The binder covers a patch of strands and loops on a peptidoglycan hydrolase from Gammaproteobacteria. The patch is largely aliphatic and aromatic, with a few arginines and glutamates. The binder is an antibody Fv whose residues are marked HC for the heavy chain and LC for the light chain. Numbering runs sequentially along each chain and follows no antibody scheme. All structures and outcomes here are computed, and none of the judgments about binding has been tested by experiment.

Target sequence: MAGVDWRWPTAGAVARAFDASAARRGIGIRGQAGQTVVAAADGEVVYSGTALIGYGELIIIKHSATMLSAYGHNRRRLVAEGARVRAGQPIGEMGLDETDQAVLHFEIRRNGEPENPLEFLPPRD

Starting design: VH: EVQLVESGGGLVQPGGSLRLSCATSGYTISLRSMHWVRQAPGKGLEWVASIFKLLNIENYNQRFKGRFTISLDKSKRTAYLQMNSLRAEDTAVYYCASTDHEVIKYWGQGTLVTVSS VL: DIQMTQSPSSLSASVGDRVTITCRASQSVIISGKNFLHWYQQKPGKAPKVLISYASSLQSGVPSRFSGSGSGTDFTLTISSLQPEDFATYYCQHGDLNLSTFGQGTKVEIK

Predicted starting complex, target first:
């Protein structure tokens, strides 16, 4: 959408759905601790750090003038701020959320506003 | 160099409203969040609110019960604090501040808000 | 909410003295192996200035007589040889990009 070719950032089922009315600003994708997390689209890493409560180890990638993606609850970040990445490139390893579940928190943002990632990500089986 | 300049302070009656502004210069996209911190006369520092620029995530000190709203106009490089239903205890110097990476480092000189009849 | 408690509230000391200020957090301030605890100096009529970040990292331009130590919940700011220009109020602060909490401050007066 908007010239960005999205792919899934990690394997696994969607365990938590987007719901703006319930303050769920993205989706949770269940996997295993240490599981590879990849860039969902080409872009530049604009944040790689730990300083946002509720997101854990966090990577944010800018894909266009309007589009960002965010990758929360990594146990390890493989990319630093300023890095250019391609879709499918490893950027992190899945960690645990605040309830000790192996779940990637994934957001897509348009002009800073959260959107439902399922409207952008390709269909799954 | 990063500079922050607060404005919009002054005398206001209880129950009134005031919008503070924080103009920034030397500011780059890598500076990540803006904060408002206040200091009542003779008292310590009290955090008021923050905004994380990349995701527009706002957080507030719960003591203000939703009376204050932080916002950011990226095109004007200006942060705002909208203060409503002001009370005498809101009398303070209000600082805007921004981070270097994850640490609050850059501060304005403050703007005085006086709430009295 | 994490609460930050400083001790003492104030102190008086002579030039050359070693000064110690403590800060206790109500719960651990460690996030991903880093102590999100910072120390600030504020002189009358001026905005605060960060002295030490992440418990022990001295900011550029800050004299080496300032040092920080501690981890988790208990932290100390030390001034090894107090100078007249160190008359100020000192704050510990826990915070990240999103949230911030300051200690109540410690006023240091030179005898």
């Amino acid at each position: 959408m908007a010239g960005v070719d999205w792919r899934w950032p990690t394997a696994g089922a969607v365990a938590r759905a987007f719901d703006a009315s319930a303050a769920r600003r993205g989706i949770g994708i269940r996997g295993q601790a240490g599981q590879t997390v990849v860039a969902a689209a080409d872009g530049e890493v604009v944040y790689s750090g730990t300083a946002l409560i509720g997101y854990g180890e966090l990577i944010i990638i800018k894909h266009s003038a309007t589009m960002l993606s965010a990758y929360g609850h990594n146990r390890r970040r493989l990319v630093a701020e300023g890095a250019r990445v391609r879709a499918g490139q490893p950027i992190g390893e899945m960690g645990l959320d605040e309830t000790d579940q192996a779940v990637l928190h994934f957001e897509i943002r348009r002009n800073g506003e959260p959107e439902n990632p399922l409207e952008f990500l390709p269909p799954r089986d | 160099e990063v500079q922050l300049v607060e404005s919009g302070g002054g005398l206001v009656q209880p129950g009134g409203s005031l919008r503070l502004s924080c103009a920034t210069s030397g500011y780059t996209i890598s500076l990540r969040s803006m904060h408002w911190v206040r200091q009542a006369p003779g008292k310590g520092l009290e955090w008021v609110a923050s905004i994380f620029k990349l995701l527009n995530i706002e957080n507030y000190n719960q003591r203000f019960k939703g009376r204050f709203t932080i916002s950011l106009d990226k095109s004007k490089r200006t942060a705002y604090l909208q203060m409503n239903s002001l009370r005498a205890e809101d009398t303070a110097v209000y600082y805007c501040a921004s981070t270097d990476h994850e640490v609050i480092k850059y501060w304005g000189q403050g703007t005085l808000v006086t709430v009295s009849s | 909410d994490i609460q930050m408690t400083q001790s003492p509230s104030s102190l008086s000391a002579s030039v050359g003295d070693r000064v110690t200020i403590t800060c206790r957090a109500s719960q651990s301030v460690i996030i991903s192996g880093k102590n999100f605890l910072h120390w600030y100096q504020q002189k009358p009529g001026k905005a605060p200035k960060v002295l030490i970040s992440y418990a022990s990292s001295l900011q550029s331009g800050v004299p080496s007589r300032f040092s920080g130590s501690g981890s988790g919940t208990d932290f100390t700011l030390t001034i090894s040889s107090l100078q007249p220009e160190d008359f100020a109020t000192y704050y510990c602060q826990h915070g990240d990009l999103n949230l911030s909490t300051f200690g109540q401050g410690t006023k240091v007066e030179i005898k």

In the starting model, HC F52, L54, L55 and I57 of CDR-H2 lie against target V46, L52, Y55, I60 and R109. CDR-L3 covers target Y47 and the loop from A51 to I53, and HC R32 forms a salt bridge with target E81. Each round alters the best design so far, called the baseline, and is compared with it.

Round 1 changes D to Y at HC position 100, and the variant ranks about level with the baseline. Neither side chain at this CDR-H3 position keeps a contact with the target, which may be why exchanging a charge for a ring matters so little. New contacts appear from LC S32 to target E57 and from LC F36 to target T50, but the starting design remains the baseline.

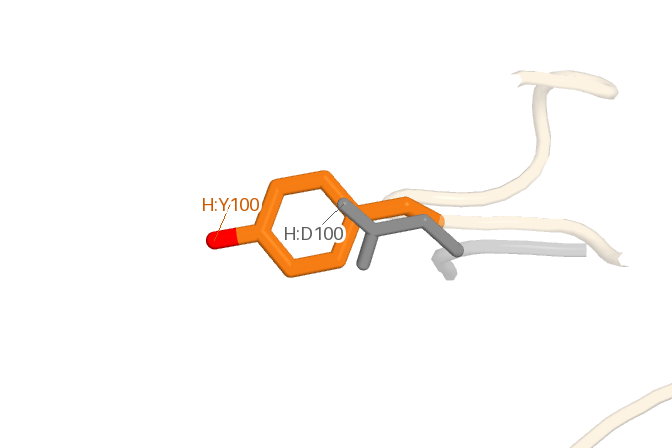
D to Y at HC position 100, with the old side chain gray and the new one orange; target residues, blue in close-ups, are too distant to appear here. In every panel, a dashed line is a polar contact in that particular model; the description keeps to bonds found in a majority of the models.

Round 2 combines E to W at HC position 102 with N to F at LC position 98. The pair is predicted to impair binding severely. In the baseline, HC E102 hydrogen-bonds to target Y47 and rests against A51, while LC N98 meets target L52. The variant cannot be placed reliably on the target. Two large rings may crowd this surface, though their separate effects are unknown, and both are dropped.

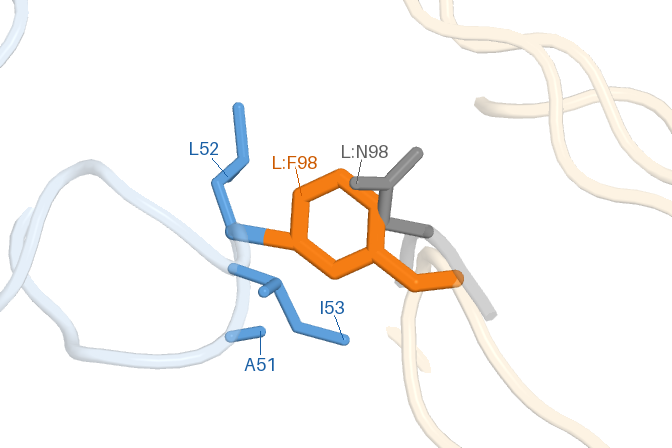
N to F at LC position 98, beside target A51, L52 and I53.

In round 3, CDR-L3 takes L to M at LC position 97 and L to P at LC position 99, and the design ranks lower. LC L97 touches target Y47 and A51 and shares a backbone-to-backbone hydrogen bond with A51. Methionine keeps only the packing against A51, and proline gives up the contact of LC L99 with target I53. LC N98 also leaves target L52, while HC F52 and L54 gain target Y47. Either substitution could be disturbing the fit between the two loops, and neither is kept.

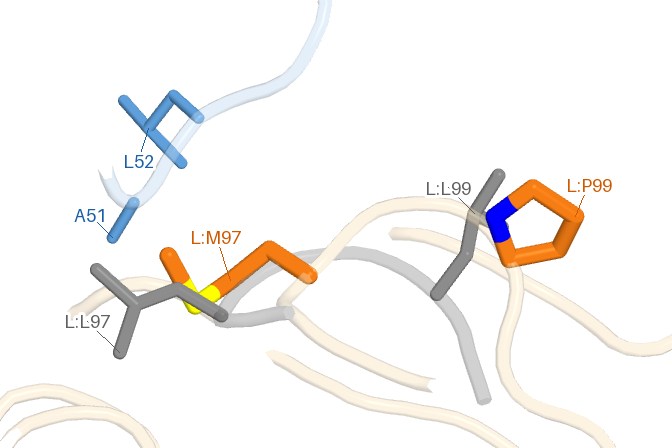
L to M at LC position 97 and L to P at LC position 99 near target A51 and L52, with the old binder overlaid on the new pose.

Round 4 introduces L to Q at HC position 55 and I to W at HC position 57. By the model, this variant is far less likely to bind. HC L55 normally sits among target Y55, I60 and R109, with a backbone hydrogen bond to R109, and HC I57 also touches target Y55. No dependable binding geometry emerges for the variant. A polar amide may suit the leucine's site poorly, or tryptophan may be too bulky beside it. The baseline stands.

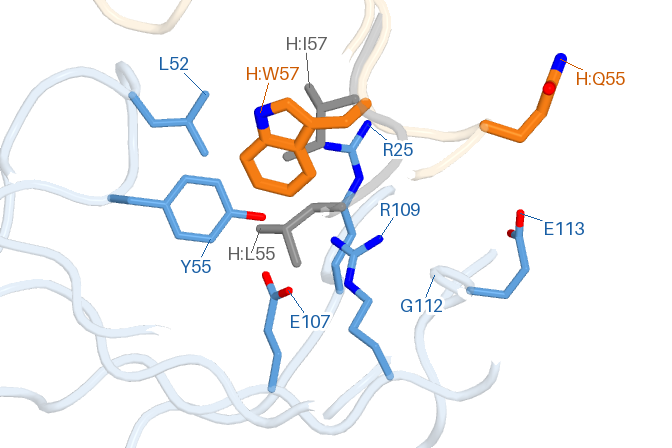
L to Q at HC position 55 and I to W at HC position 57, overlaid on the earlier pose near target R25, L52, Y55 and R109.

Round 5 pairs S to G at LC position 32 with L to P at LC position 97, and the result ranks far lower. In the baseline, LC S32 contacts target T50 and hydrogen-bonds to E57, while LC L97 makes its backbone bond to target A51. The variant's placement is too uncertain to read contacts from. Glycine removes the hydroxyl, and proline restricts the backbone and lacks an amide hydrogen, so either could contribute. Both are discarded.

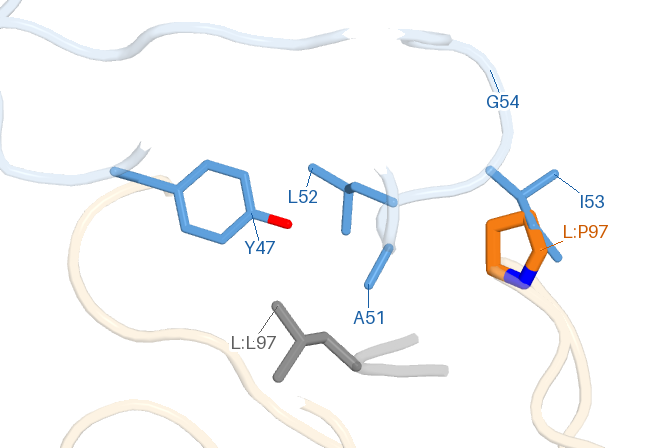
L to P at LC position 97, overlaid on the earlier pose with target Y47, A51, L52, I53 and G54.

Round 6 makes one substitution, I to Y at LC position 30, which is predicted to improve binding. Neither residue holds a contact with the target, so the effect is probably indirect, perhaps through the shape of CDR-L1. In that loop, LC K34 now touches and hydrogen-bonds to target T50, and across the interface HC N56 reaches target G112. The bond from LC S32 to target E57 disappears, as do the contacts of LC D96 with target A51 and LC N98 with target L52. This variant becomes the baseline.

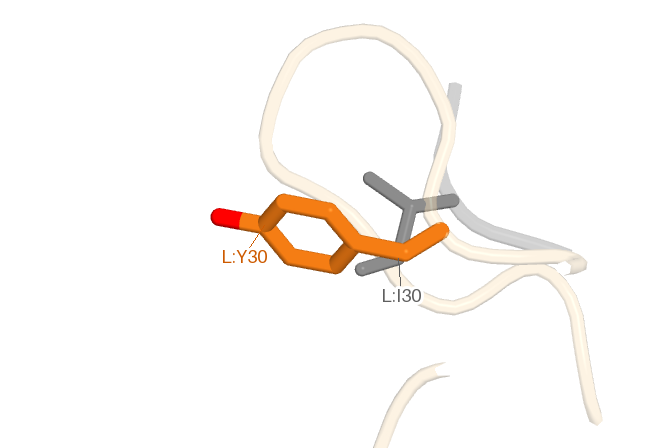
I to Y at LC position 30, with the old binder overlaid on the new pose and no target residue near enough to show.

Round 7 changes I to L at HC position 57, giving a design expected to be a stronger binder. The residue's contact moves from target Y55 to target L52. The two side chains match in size and are both hydrophobic, so the gain plausibly comes from shape, since leucine branches farther from the backbone. HC L57 joins LC Y30 in the baseline.

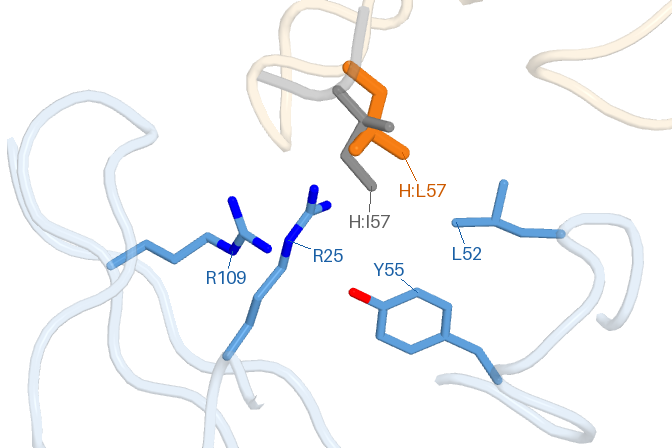
I to L at HC position 57, among target R25, L52, Y55 and R109.

In round 8, L to Y at HC position 57 and Y to F at LC position 54 leave the ranking essentially unchanged. HC Y57 retains target L52, adds packing against R25 and Y55, and hydrogen-bonds to R25, Y55 and R109. In CDR-L2, LC Y54 only grazes target A51, and phenylalanine makes no lasting contact. The richer network brings no net gain, possibly because the new hydrogen bonds replace ones to water. The baseline keeps both of its residues.

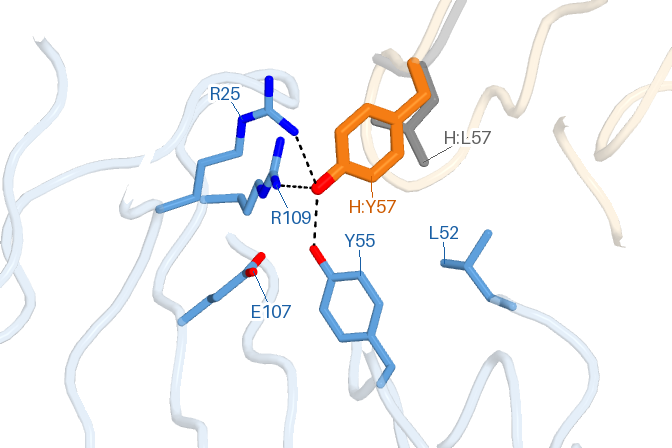
L to Y at HC position 57, with target R25, L52, Y55, E107 and R109.

Round 9 alters CDR-L1 with S to R at LC position 32 and F to W at LC position 36. Predicted binding stays about the same. LC S32 has no stable partner in this baseline, whereas arginine reaches target G56. Tryptophan covers target A51 and I53 just as phenylalanine does. Elsewhere, HC L54 gains target Y47 and HC L57 gains target R25, while LC K34 loses its packing against target T50 and LC L97 leaves target Y47. These shifts may offset one another, and neither substitution is retained.

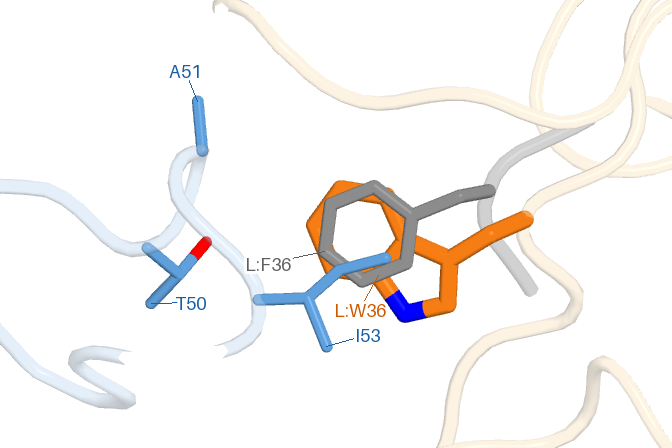
F to W at LC position 36, next to target T50, A51 and I53.

Round 10 brings R to Y at HC position 32 and E to K at HC position 58, and the design ranks higher. In CDR-H1, the arginine's salt bridge to target E81 gives way to a tyrosine that hydrogen-bonds to E81 and the backbone of V46 while lying against Y47. HC L57 also picks up target R25 and Y55. HC position 58 makes no stable contact before or after. The tyrosine's mix of ring and hydroxyl is the more visible explanation, but the charge reversal is not tested separately. Both substitutions enter the baseline.

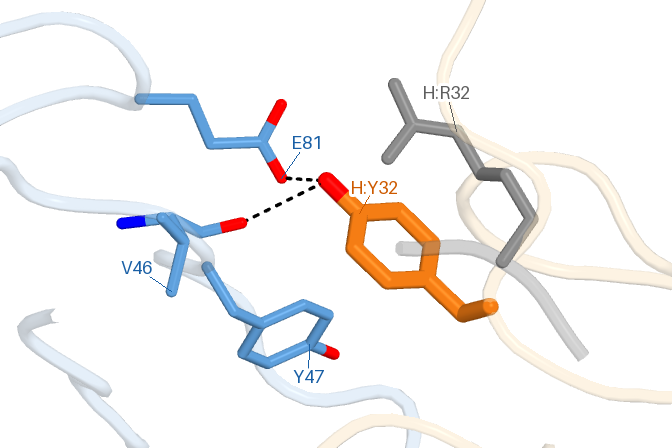
R to Y at HC position 32, with target V46, Y47 and E81.

Round 11 changes F to Y at HC position 52 and L to M at HC position 55. The variant is expected to be a much weaker binder. Both new residues keep the old partners: target L52 and I60 for HC position 52, and target Y55, I60 and R109, backbone bond included, for HC position 55. Their own contacts therefore do not explain the drop. Elsewhere, HC L54 loses target I60, HC L57 loses target Y55 and LC K34 loses its bond to the backbone of target T50, although LC L97 gains target L52. This may reflect a poorer overall fit, and the baseline is unchanged.

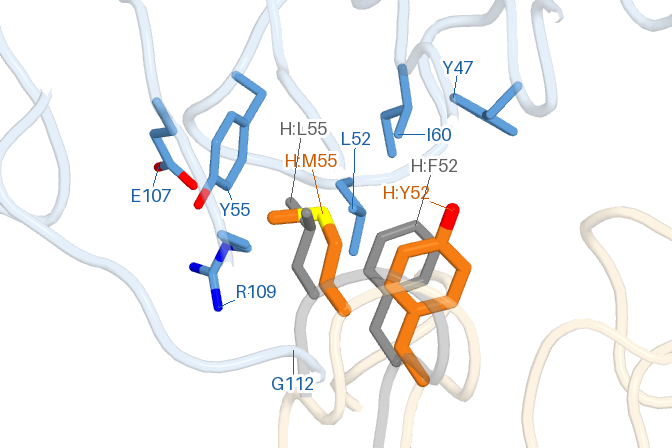
F to Y at HC position 52 and L to M at HC position 55, near target Y47, L52, Y55, I60 and R109.

With L to V at HC position 55 and L to M at HC position 57, round 12 ranks far below the baseline. Valine only brushes target V46, I60 and L68, and lacks the leucine's contacts with target Y55 and R109, including the backbone bond. HC M57 meets target L52 and R109 in place of R25 and Y55. The binder shifts, separating HC L54 from target I60 and HC N56 from target G112, and breaking the bond from LC K34 to the backbone of target T50. Valine may be too short for this site, though methionine could share the blame. Neither is carried forward.

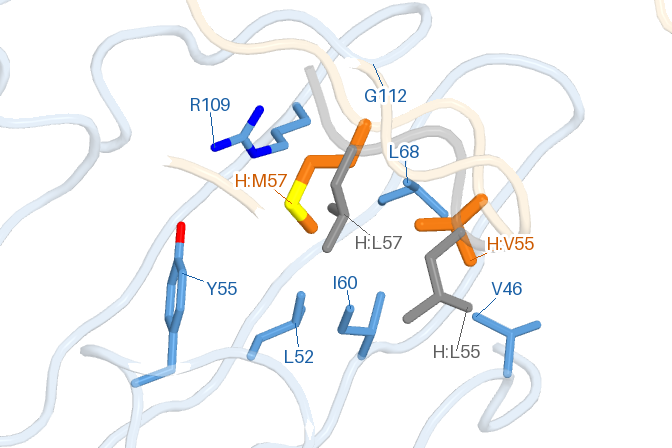
L to V at HC position 55 and L to M at HC position 57 near target V46, L52, Y55, I60, L68 and R109, with the old binder overlaid on the new pose.

Round 13 tests Y to W at HC position 32 with L to K at HC position 55, which together are predicted to impair binding greatly. The model finds no trustworthy arrangement of the complex. Tryptophan lacks the hydroxyl of HC Y32, which bonds to target V46 and E81. Lysine would put a positive charge where HC L55 meets target I60 and the positively charged R109. Both are plausible causes, and the baseline is retained.

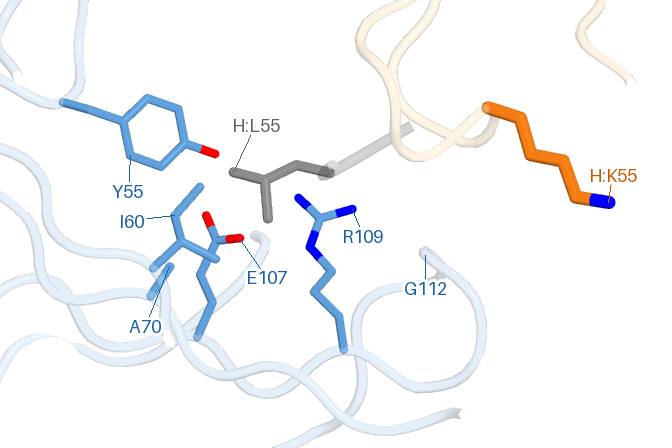
L to K at HC position 55, overlaid on the earlier pose among target Y55, I60, A70, E107, R109 and G112.

Round 14 makes I to T at LC position 31 and L to V at LC position 97, and the model finds the variant less likely to bind. LC I31 rests against target I53, which threonine hardly reaches. Valine keeps the packing and backbone bond with target A51 but trades Y47 for L52. LC K34 loses its bond to the backbone of target T50. There are gains too, from HC L54 to target Y47, HC H101 to the backbone of target S48 and LC D96 to target A51. They apparently do not make up for the smaller side chains, and the pair is set aside.

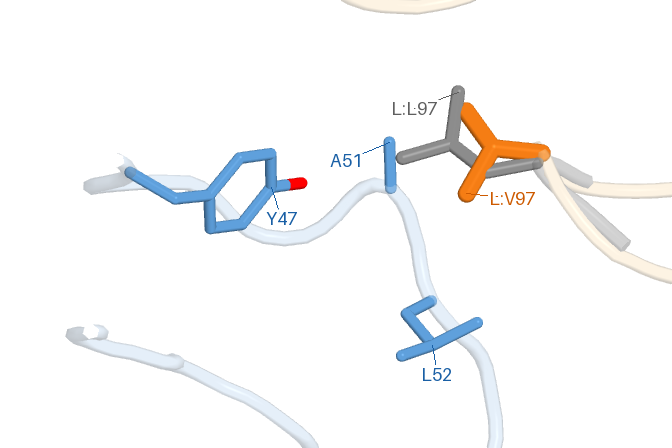
L to V at LC position 97, beside target Y47, A51 and L52.

Round 15 changes Y to H at HC position 32, with no appreciable effect on rank. Histidine keeps the contact with target Y47 and the hydrogen bond to E81 but loses the bond to the V46 backbone, while LC L97 gains target L52. This suggests that a ring able to hydrogen-bond is enough here and that the V46 bond is dispensable. Tyrosine stays in the baseline.

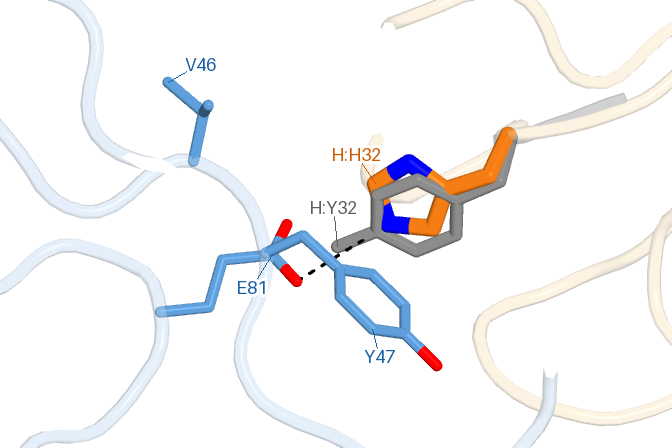
Y to H at HC position 32, with target V46, Y47 and E81.

The best design overall is the one from round 10. It carries I to Y at LC position 30, R to Y at HC position 32, I to L at HC position 57 and E to K at HC position 58. It ranks far higher than the starting design, and its interface is predicted with confidence.

Final design: VH: EVQLVESGGGLVQPGGSLRLSCATSGYTISLYSMHWVRQAPGKGLEWVASIFKLLNLKNYNQRFKGRFTISLDKSKRTAYLQMNSLRAEDTAVYYCASTDHEVIKYWGQGTLVTVSS VL: DIQMTQSPSSLSASVGDRVTITCRASQSVYISGKNFLHWYQQKPGKAPKVLISYASSLQSGVPSRFSGSGSGTDFTLTISSLQPEDFATYYCQHGDLNLSTFGQGTKVEIK

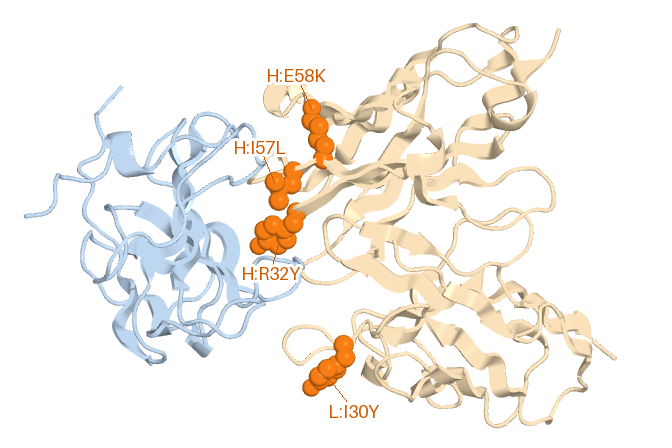
The whole final complex, with the target pale blue, the binder pale orange and the side chains that differ from the start as orange spheres.

Against this target, the predictions favor a hydrophobic CDR-H2, with HC F52, L54 and L55 covering target V46, L52, Y55 and I60 and a backbone bond reaching R109. At HC position 57, leucine ranks above isoleucine, and tyrosine appears tolerated. HC position 32 suits a polar ring, tyrosine or histidine, that can lie against target Y47 and bond to E81. The target loop from T50 to I53 is best covered by the nonpolar LC I31, F36 and L97, with hydrogen bonds from LC K34, LC D96 and the backbone of LC L97. HC N56 and H101 add bonds to target E113 and E81 respectively, and tyrosine is favored at LC position 30 despite having no stable contact.

The predictions argue against replacing HC L55 or LC L97. Every variant that does so ranks lower, and far lower for HC L55, although each also carries a second substitution. Large aromatics placed together at HC position 102 and LC position 98 are also disfavored. Added contacts alone do not reliably raise the rank, and the favored designs keep those two leucines while adjusting the positions around them.